# A nanobody against a halobacterial output domain

The chemical problem at this site was to cover hydrophobic side chains that lie interspersed with charged ones. The target, a halobacterial output domain-containing protein, presents alanines, leucines and valines on a short helix and a nearby strand, with aspartates and an arginine in the adjoining loops. A binder has to bury the former without stranding the latter.

Target sequence: MSSVTAESNDCASISETARVPHGDDGLSPSLAVVEAIADLAGVEPADLSDEGVVLYEHVDPDALNALVSGRSDADVDVSLTVAGYDVRVGPESAVARRSRD

Starting nanobody: EVQLVESGGGLVQAGGSLRLSCAASGFTSSSPIMTWYRQAPGKEREWVAAITSKGFPLYADSVKGRFTISRDNSKNTVYLQMNSLKPEDTAVYYCNVLIRRTSNSYEDYWGQGTQVTVSS

Computed backbone of the complex, before any changes:
């Protein structure tokens, strides 16, 4: 009998992911990353360093914001790992999940 | 005047490797972000990877783990080491430099492109 669902990376419906929008009227891309990780960690963004999460050790926030700002001809979809979190930063949101969940 | 010269493209078999280079000159800003884009025939240009002046690399999900971006600040040159190449990596690869003009604005410059063809 088939005992395993053959879904590729599509098990996030109740999993530990967080999506935070960014844009001109709200958060910058770098702040959206911080908010998404904080949501998963269950802490306020200001307390992330207590959890060992320091974004600028993994990416230059100004550079991330510049790349994602929408100035390019192409949708930028950055994939990075921050202190045990896998993060994707697209044109409109940042999505975080725990690595190896 | 800013000039970007790409090199290192070519024809390679799937599973193979290529190393692209982009030499940049003519800018006085101290903090360029150096970037690779690619465009396959009939598709929109796709962001691939970037590296900041501080050396922090960034990657698109589609290339993470296979491609490595690096830079040599003494030569103002960025490299893209492409391993485990797949036919879907076939594209013209463009070097791009983002130069900071103000705290809130950047100006970008493009190279002419270098062809990468991955045969199956």
């Amino acid at each position: 009998m088939s005992s395993v669902t053959a879904e590729s990376n599509d098990c996030a419906s109740i999993s530990e992911t967080a999506r935070v929008p960014h844009g001109d009227d709200g958060l910058s891309p770098s702040l959206a990353v911080v908010e998404a990780i904080a949501d998963l960690a269950g802490v306020e963004p200001a307390d992330l360093s207590d959890e060992g999460v320091v974004l600028y050790e993994h990416v230059d926030p100004d550079a991330l914001n510049a790349l994602v700002s929408g100035r390019s001809d192409a949708d930028v979809d950055v994939s990075l790992t921050v202190a045990g979190y896998d993060v994707r930063v697209g044109p409109e949101s940042a999505v975080a999940r725990r690595s190896r969940d | 005047e800013v000039q970007l010269v790409e090199s290192g493209g070519g024809l390679v078999q799937a599973g193979g490797s290529l190393r692209l280079s982009c030499a940049a000159s003519g800018f006085t800003s101290s903090s360029p972000i150096m970037t690779w884009y690619r465009q396959a025939p009939g598709k929109e240009r796709e962001w691939v990877a970037a590296i900041t002046s501080k050396g922090f690399p960034l990657y698109a999900d589609s290339v993470k783990g296979r491609f490595t971006i690096s830079r040599d600040n003494s030569k103002n040159t960025v490299y893209l080491q492409m391993n485990s190449l797949k036919p879907e990596d076939t594209a013209v690869y463009y070097c791009n430099v983002l130069i900071r003009r103000t705290s809130n604005s950047y100006e970008d410059y493009w190279g002419q492109g270098t062809q990468v063809t991955v045969s199956s």

Residues are numbered sequentially along each chain, not by an antibody scheme. All structures and binding effects here were inferred by computation, and none was observed experimentally.

In the starting model, the nanobody's Ile33, Ala50, Thr52 and Tyr106 covered the target helix at Ala63, Ala66 and Leu67. Its Trp47 and Tyr59 met the target strand, while its Arg45 and Asp108 paired with target Asp73 and Arg71. Each candidate was made from the baseline, the best design up to that point, and compared with it.

## The two ends of the target helix

The first candidate changed threonine 52 to serine and aspartate 108 to tyrosine, and predicted affinity rose sharply. In CDR2, Thr52 had rested on target Ala63, whereas the smaller serine hydrogen-bonded to target Asp60. In CDR3, Tyr108 gave up the salt bridge to target Arg71 and only grazed Ala66, Gly70 and Arg71. The binder's Phe56 also reached target Asp60, and its Lys64 bonded to the backbone of target Ser79. A hydroxyl facing a carboxylate is a plausible source of the gain, though neither mutation was tested alone. Both entered the baseline.

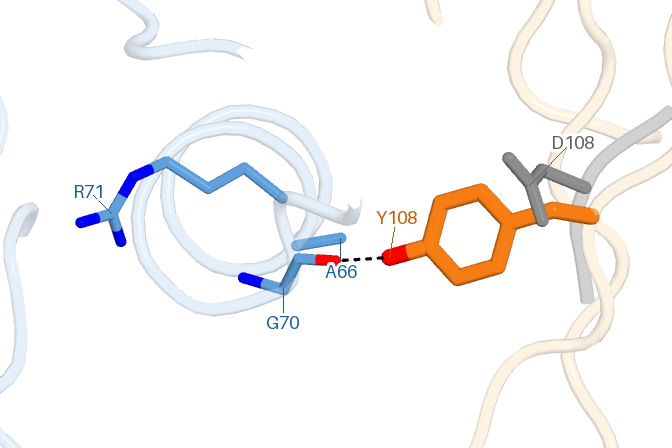
Aspartate 108 to tyrosine, with the old side chain gray, the new one orange, and target Ala66, Gly70 and Arg71 blue. The close-ups each come from a single predicted structure, whose polar contacts are dashed; the text goes by what most predictions agree on, which may be fewer bonds.

With proline 57 to leucine and leucine 98 to isoleucine, the modelled interaction got weaker. Position 57 had no steady target contact either way, and position 98 stayed against target Ala66. The binder's Arg100 gained a salt bridge to target Asp62, but its Ala50 left target Leu67 and its Leu58 traded target Val78 for Val59. Losing the proline may have loosened CDR2, although the contacts did not settle the cause.

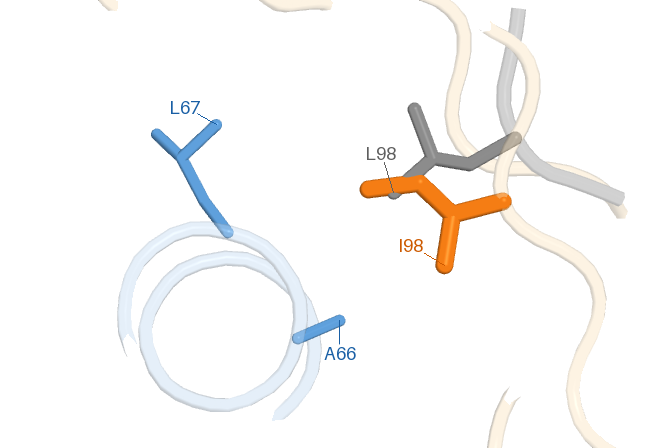
Leucine 98 to isoleucine, beside target Ala66 and Leu67.

Next came serine 52 to asparagine and tyrosine 108 to valine, and predicted affinity fell steeply. No reliable complex emerged, so there were no new contacts to inspect. The longer amide may have fitted poorly where serine had met target Asp60, and valine offered less reach toward the target's Gly70 loop.

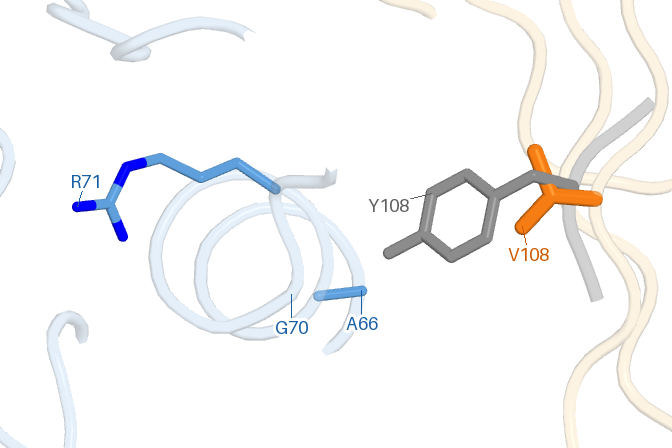
Tyrosine 108 to valine, overlaid on the earlier pose near target Ala66, Gly70 and Arg71.

## CDR2 and the flanking loops

Phenylalanine 56 to tryptophan, tyrosine 59 to isoleucine and tyrosine 106 to lysine together made the modelled interaction much weaker. The binder's Phe56 had lain across target His58, Val59 and Asp60, its Tyr59 had paired backbone to backbone with target Ser79, and its Tyr106 had covered target Ala66. With all three altered and the binding mode uncertain, I could not single out a cause.

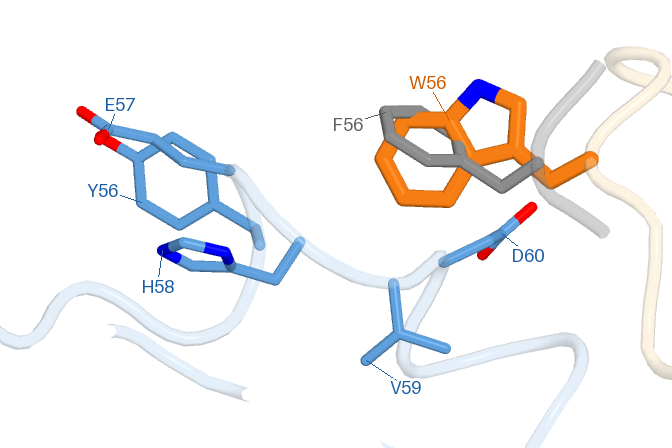
Phenylalanine 56 to tryptophan, beside target residues Tyr56 through Asp60.

Serine 29 to phenylalanine with tyrosine 108 to histidine left predicted affinity essentially unchanged. Position 29, in CDR1, stayed clear of the target. His108 settled against target Ser72 in place of tyrosine's glancing contacts, suggesting that this loop could accept either ring. The baseline was kept.

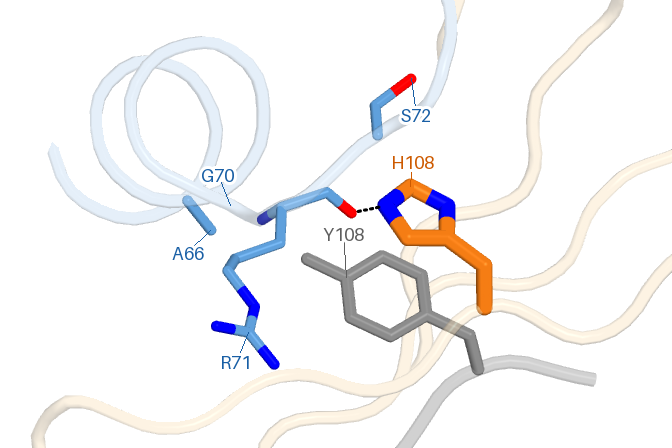
Tyrosine 108 to histidine, near target Ala66, Gly70, Arg71 and Ser72.

When alanine 50 to tyrosine was paired with tyrosine 106 to tryptophan, predicted affinity dropped a long way. The model could no longer place the binder with confidence. Ala50 had touched target Leu67 with just a methyl group, so a phenol there may have crowded the helix, though the larger ring beside target Ala66 could also have contributed.

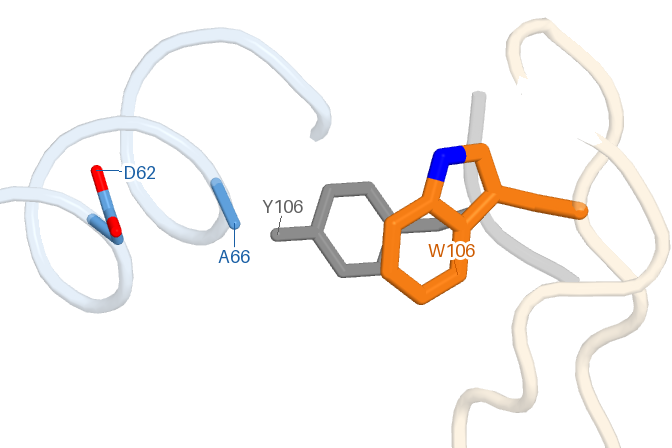
Tyrosine 106 to tryptophan, superimposed on the earlier pose by target Asp62 and Ala66.

The modelled interaction was far weaker with phenylalanine 56 to valine and tyrosine 59 to isoleucine, and no convincing pose remained. Valine lacks the flat face that had spanned target His58 to Asp60. Isoleucine can in principle make the same backbone bond to target Ser79, so any harm at binder position 59 was probably indirect.

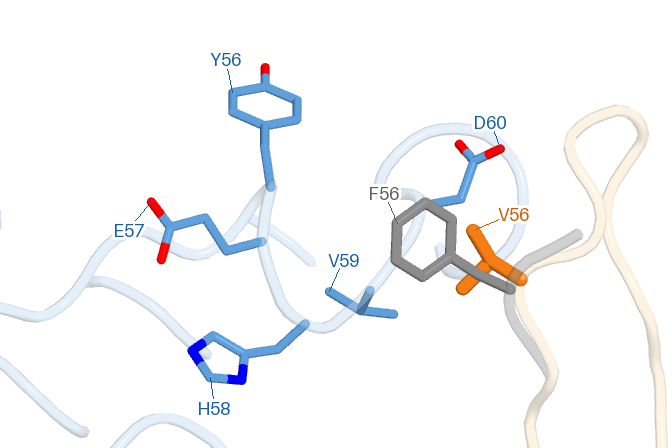
Phenylalanine 56 to valine, laid onto the earlier pose against target Tyr56 through Asp60.

## The helix face and the adjoining strand

Isoleucine 33 to phenylalanine and leucine 98 to valine lowered predicted affinity greatly. Phe33, in CDR1, kept the contact with target Ala63 and added Leu67, while Val98 stayed on target Ala66. However, the binder's Ala50 lost target Leu67 and its Ser52 lost the hydrogen bond to target Asp60. The ring may have nudged CDR2 off the helix, a cost that new polar bonds from CDR3 to target Asp62 and Ala66 apparently did not repay.

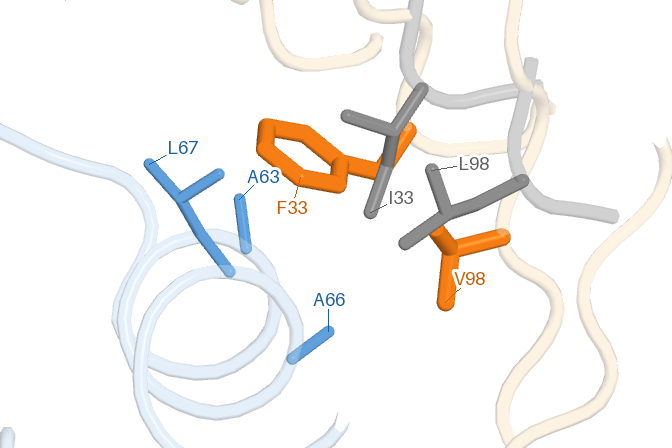
Isoleucine 33 to phenylalanine and leucine 98 to valine, facing target Ala63, Ala66 and Leu67.

A candidate with phenylalanine 56 to leucine and tyrosine 106 to isoleucine showed a large fall in predicted affinity. It had no dependable pose. Both replacements were hydrophobic, so greasiness alone seemed not to substitute for the rings that had covered the target's His58 region and Ala66.

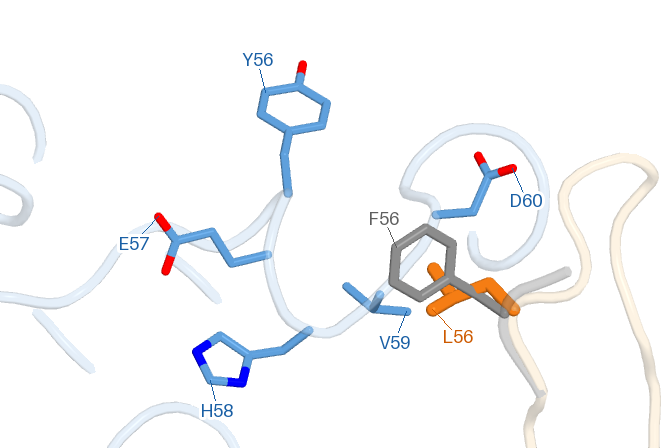
Phenylalanine 56 to leucine, placed on the earlier pose alongside target Tyr56 through Asp60.

Leucine 58 to phenylalanine, serine 105 to asparagine and tyrosine 106 to threonine made the modelled interaction stronger. The binder's Leu58 had touched target Val78, but Phe58 reached Val59, Ala63, Leu64, Leu67, Val78 and Leu80, the hydrophobic surface between target helix and strand. Position 105 remained away from the target, and Thr106 let go of target Ala66. The improved burial at position 58 was the likeliest explanation, although it was not isolated. All three mutations passed into the baseline.

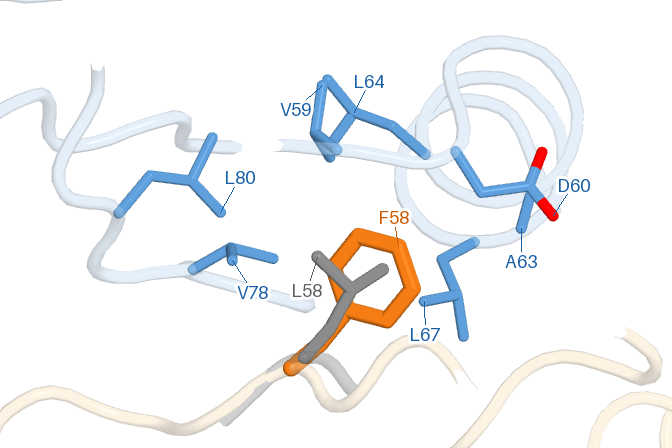
Leucine 58 to phenylalanine, among target Val59, Ala63, Leu64, Leu67, Val78 and Leu80.

Predicted affinity fell heavily with serine 52 to tyrosine, arginine 100 to tyrosine and tyrosine 108 to aspartate. The complex became too uncertain to read. In this baseline, Arg100 had leaned on target Ala66, and Tyr108 had lain along target Gly70 to Ser72, bonding to the Arg71 backbone. Aspartate would forfeit that ring packing, and a tyrosine probably needed more room than serine had occupied beside target Asp60.

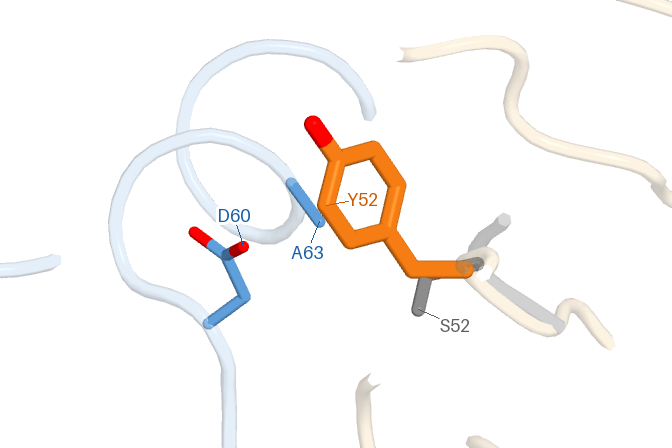
Serine 52 to tyrosine, next to target Asp60 and Ala63.

Combining isoleucine 33 to glutamine, phenylalanine 56 to arginine and tyrosine 59 to valine greatly weakened the modelled interaction. No trustworthy arrangement was found. Polar side chains had replaced the nonpolar ones covering target Ala63 and His58 to Asp60, and any attraction between arginine and the nearby target carboxylates was apparently insufficient.

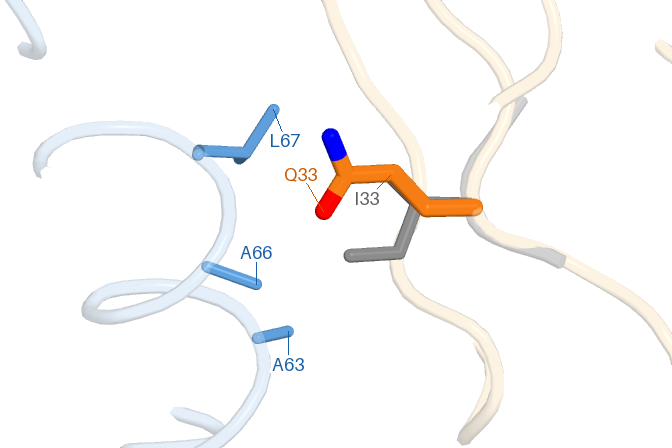
Isoleucine 33 to glutamine, overlaid on the earlier pose by target Ala63, Ala66 and Leu67.

Serine 52 to proline, phenylalanine 58 to tryptophan and tyrosine 108 to phenylalanine sent predicted affinity far down. The binder's position was again unresolved. Proline could not donate serine's hydrogen bond to target Asp60, tryptophan may have overfilled the space by target Leu67 and Val78, and Phe108 lacked tyrosine's hydroxyl. Their separate effects were unknown.

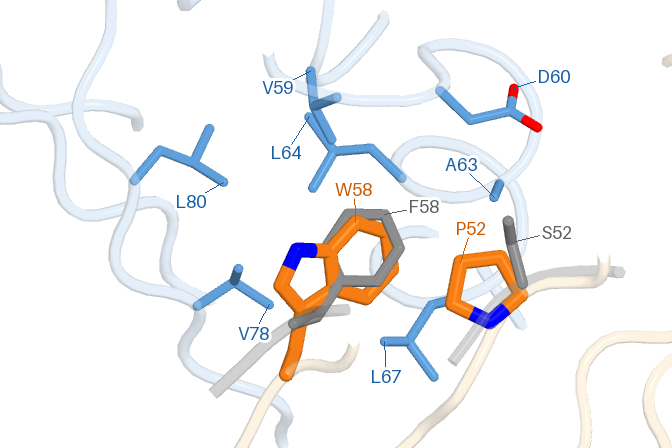
Phenylalanine 58 to tryptophan and serine 52 to proline, with target Asp60, Ala63, Leu67 and Val78.

## The CDR3 and CDR2 sides of the interface

After arginine 100 to proline, serine 103 to glycine and tyrosine 108 to histidine, the modelled interaction was about as strong as before. Pro100 still met target Ala66, position 103 remained out of contact, and His108 kept only target Ser72 from tyrosine's footprint. Neither the charge at 100 nor the bond to the target Arg71 backbone therefore seemed essential. The baseline stayed in place.

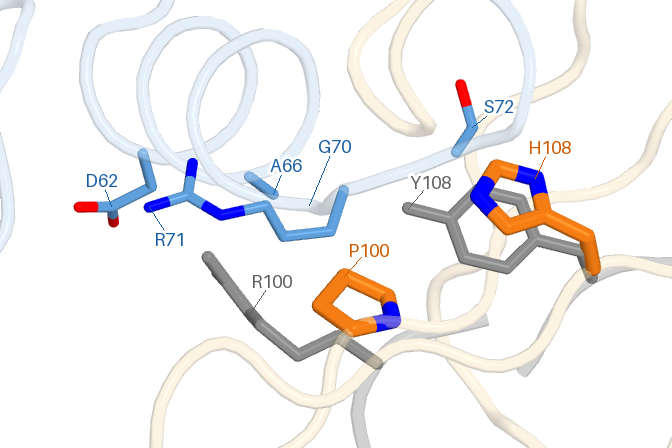
Tyrosine 108 to histidine and arginine 100 to proline, near target Asp62, Ala66 and Gly70 through Ser72.

Serine 52 to glycine, phenylalanine 56 to tryptophan and tyrosine 59 to arginine produced a steep decline in predicted affinity. Trp56 kept phenylalanine's contacts and added target Glu57, but Gly52 lost target Asp60 and merely brushed Ala63. Arg59 no longer paired with the backbone of target Ser79, and the binder's Asp61 and Lys64 came away from target Arg88 and Ser79. The interface appeared to have peeled off the strand.

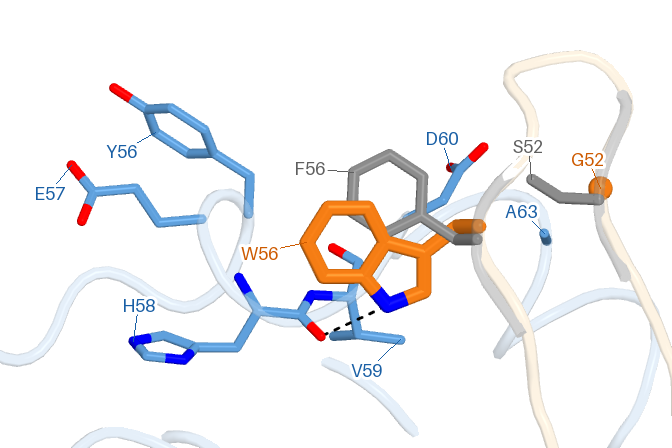
Phenylalanine 56 to tryptophan and serine 52 to glycine, beside target Glu57 through Asp60 and Ala63.

The modelled interaction weakened severely with phenylalanine 58 to arginine, leucine 98 to threonine and arginine 100 to lysine. No credible pose survived. Positions 98 and 100 had both touched target Ala66, but I suspected Arg58 most, since it would put a charge among the target's leucines and valines.

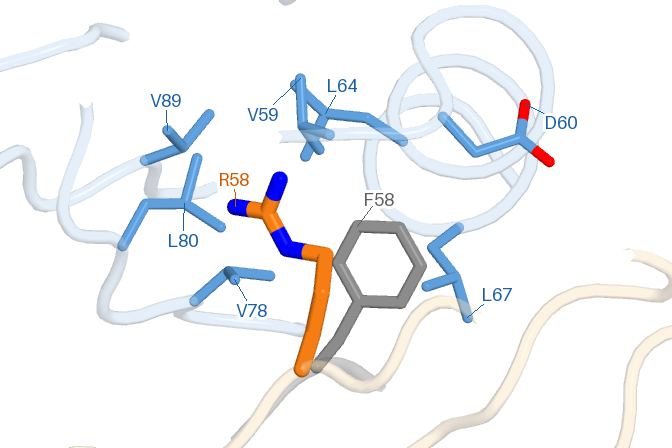
Phenylalanine 58 to arginine, laid onto the earlier pose among target Val59, Leu64, Leu67, Val78 and Leu80.

With threonine 35 to asparagine, leucine 98 to valine and tyrosine 108 to valine, predicted affinity held roughly level. Position 35 still skimmed target Leu67, Val98 moved from target Ala66 to Arg71 and Ser72, and Val108 only grazed target Asp73. The binder's Ile33 slid from target Ala63 to Ala66, and its Ser52 lost target Asp60, so that hydrogen bond was apparently dispensable in this shifted pose. Tolerance of both valines here pointed toward Asn52 and Phe33 as the causes of the earlier losses. The baseline was retained.

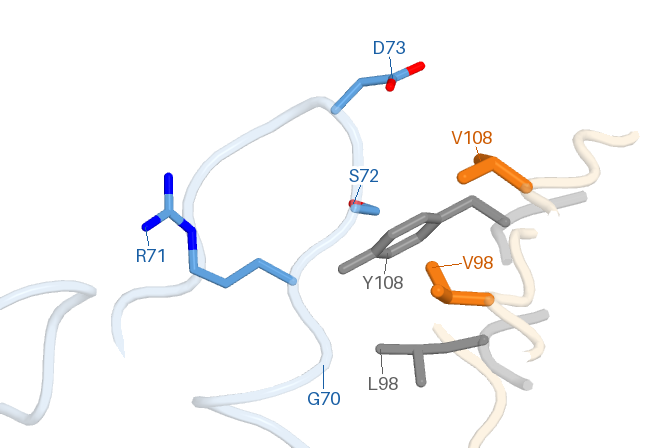
Tyrosine 108 to valine and leucine 98 to valine, with the old binder laid onto the new pose by target Gly70 through Asp73.

## The whole interface

The best design carried threonine 52 to serine, leucine 58 to phenylalanine, serine 105 to asparagine, tyrosine 106 to threonine and aspartate 108 to tyrosine. Its predicted affinity was far above that of the start, and its interface was modelled with confidence.

Final nanobody: EVQLVESGGGLVQAGGSLRLSCAASGFTSSSPIMTWYRQAPGKEREWVAAISSKGFPFYADSVKGRFTISRDNSKNTVYLQMNSLKPEDTAVYYCNVLIRRTSNNTEYYWGQGTQVTVSS

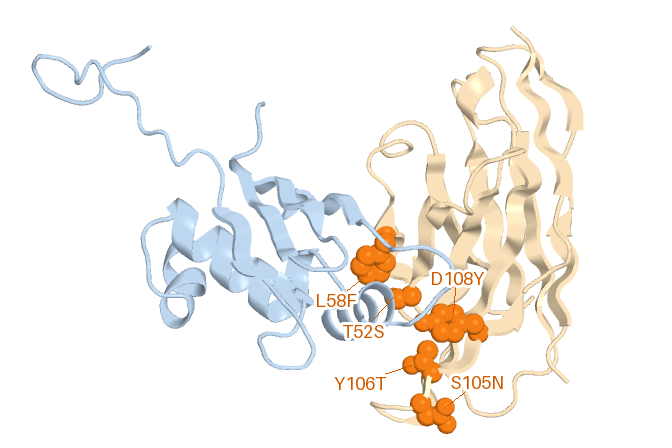
The final complex, with the target pale blue, the binder pale orange and the side chains that differ from the start as orange spheres.

The predictions favored phenylalanine at binder position 58, between the target helix and strand, with compact nonpolar Ile33 and Ala50 on the helix and a small hydroxyl at 52 facing target Asp60. They also favored keeping the binder's Phe56 and Tyr59. Every candidate that replaced either fared much worse, though always with other mutations present.

The framework supplied the rest of the modelled interface. Its Trp47 lay on target Val76 to Val78, Tyr37 and Lys64 hydrogen-bonded to target Ser72 and Ser79 respectively, and Arg45 and Asp61 formed salt bridges with target Asp73 and Arg88. CDR3 was more forgiving, with tyrosine, histidine and valine all accommodated at 108. The changes to avoid, on these predictions, were added bulk at binder positions 33, 50 and 52, a charge or an oversized ring at 58, and anything that loosened the backbone pairing with target Ser79.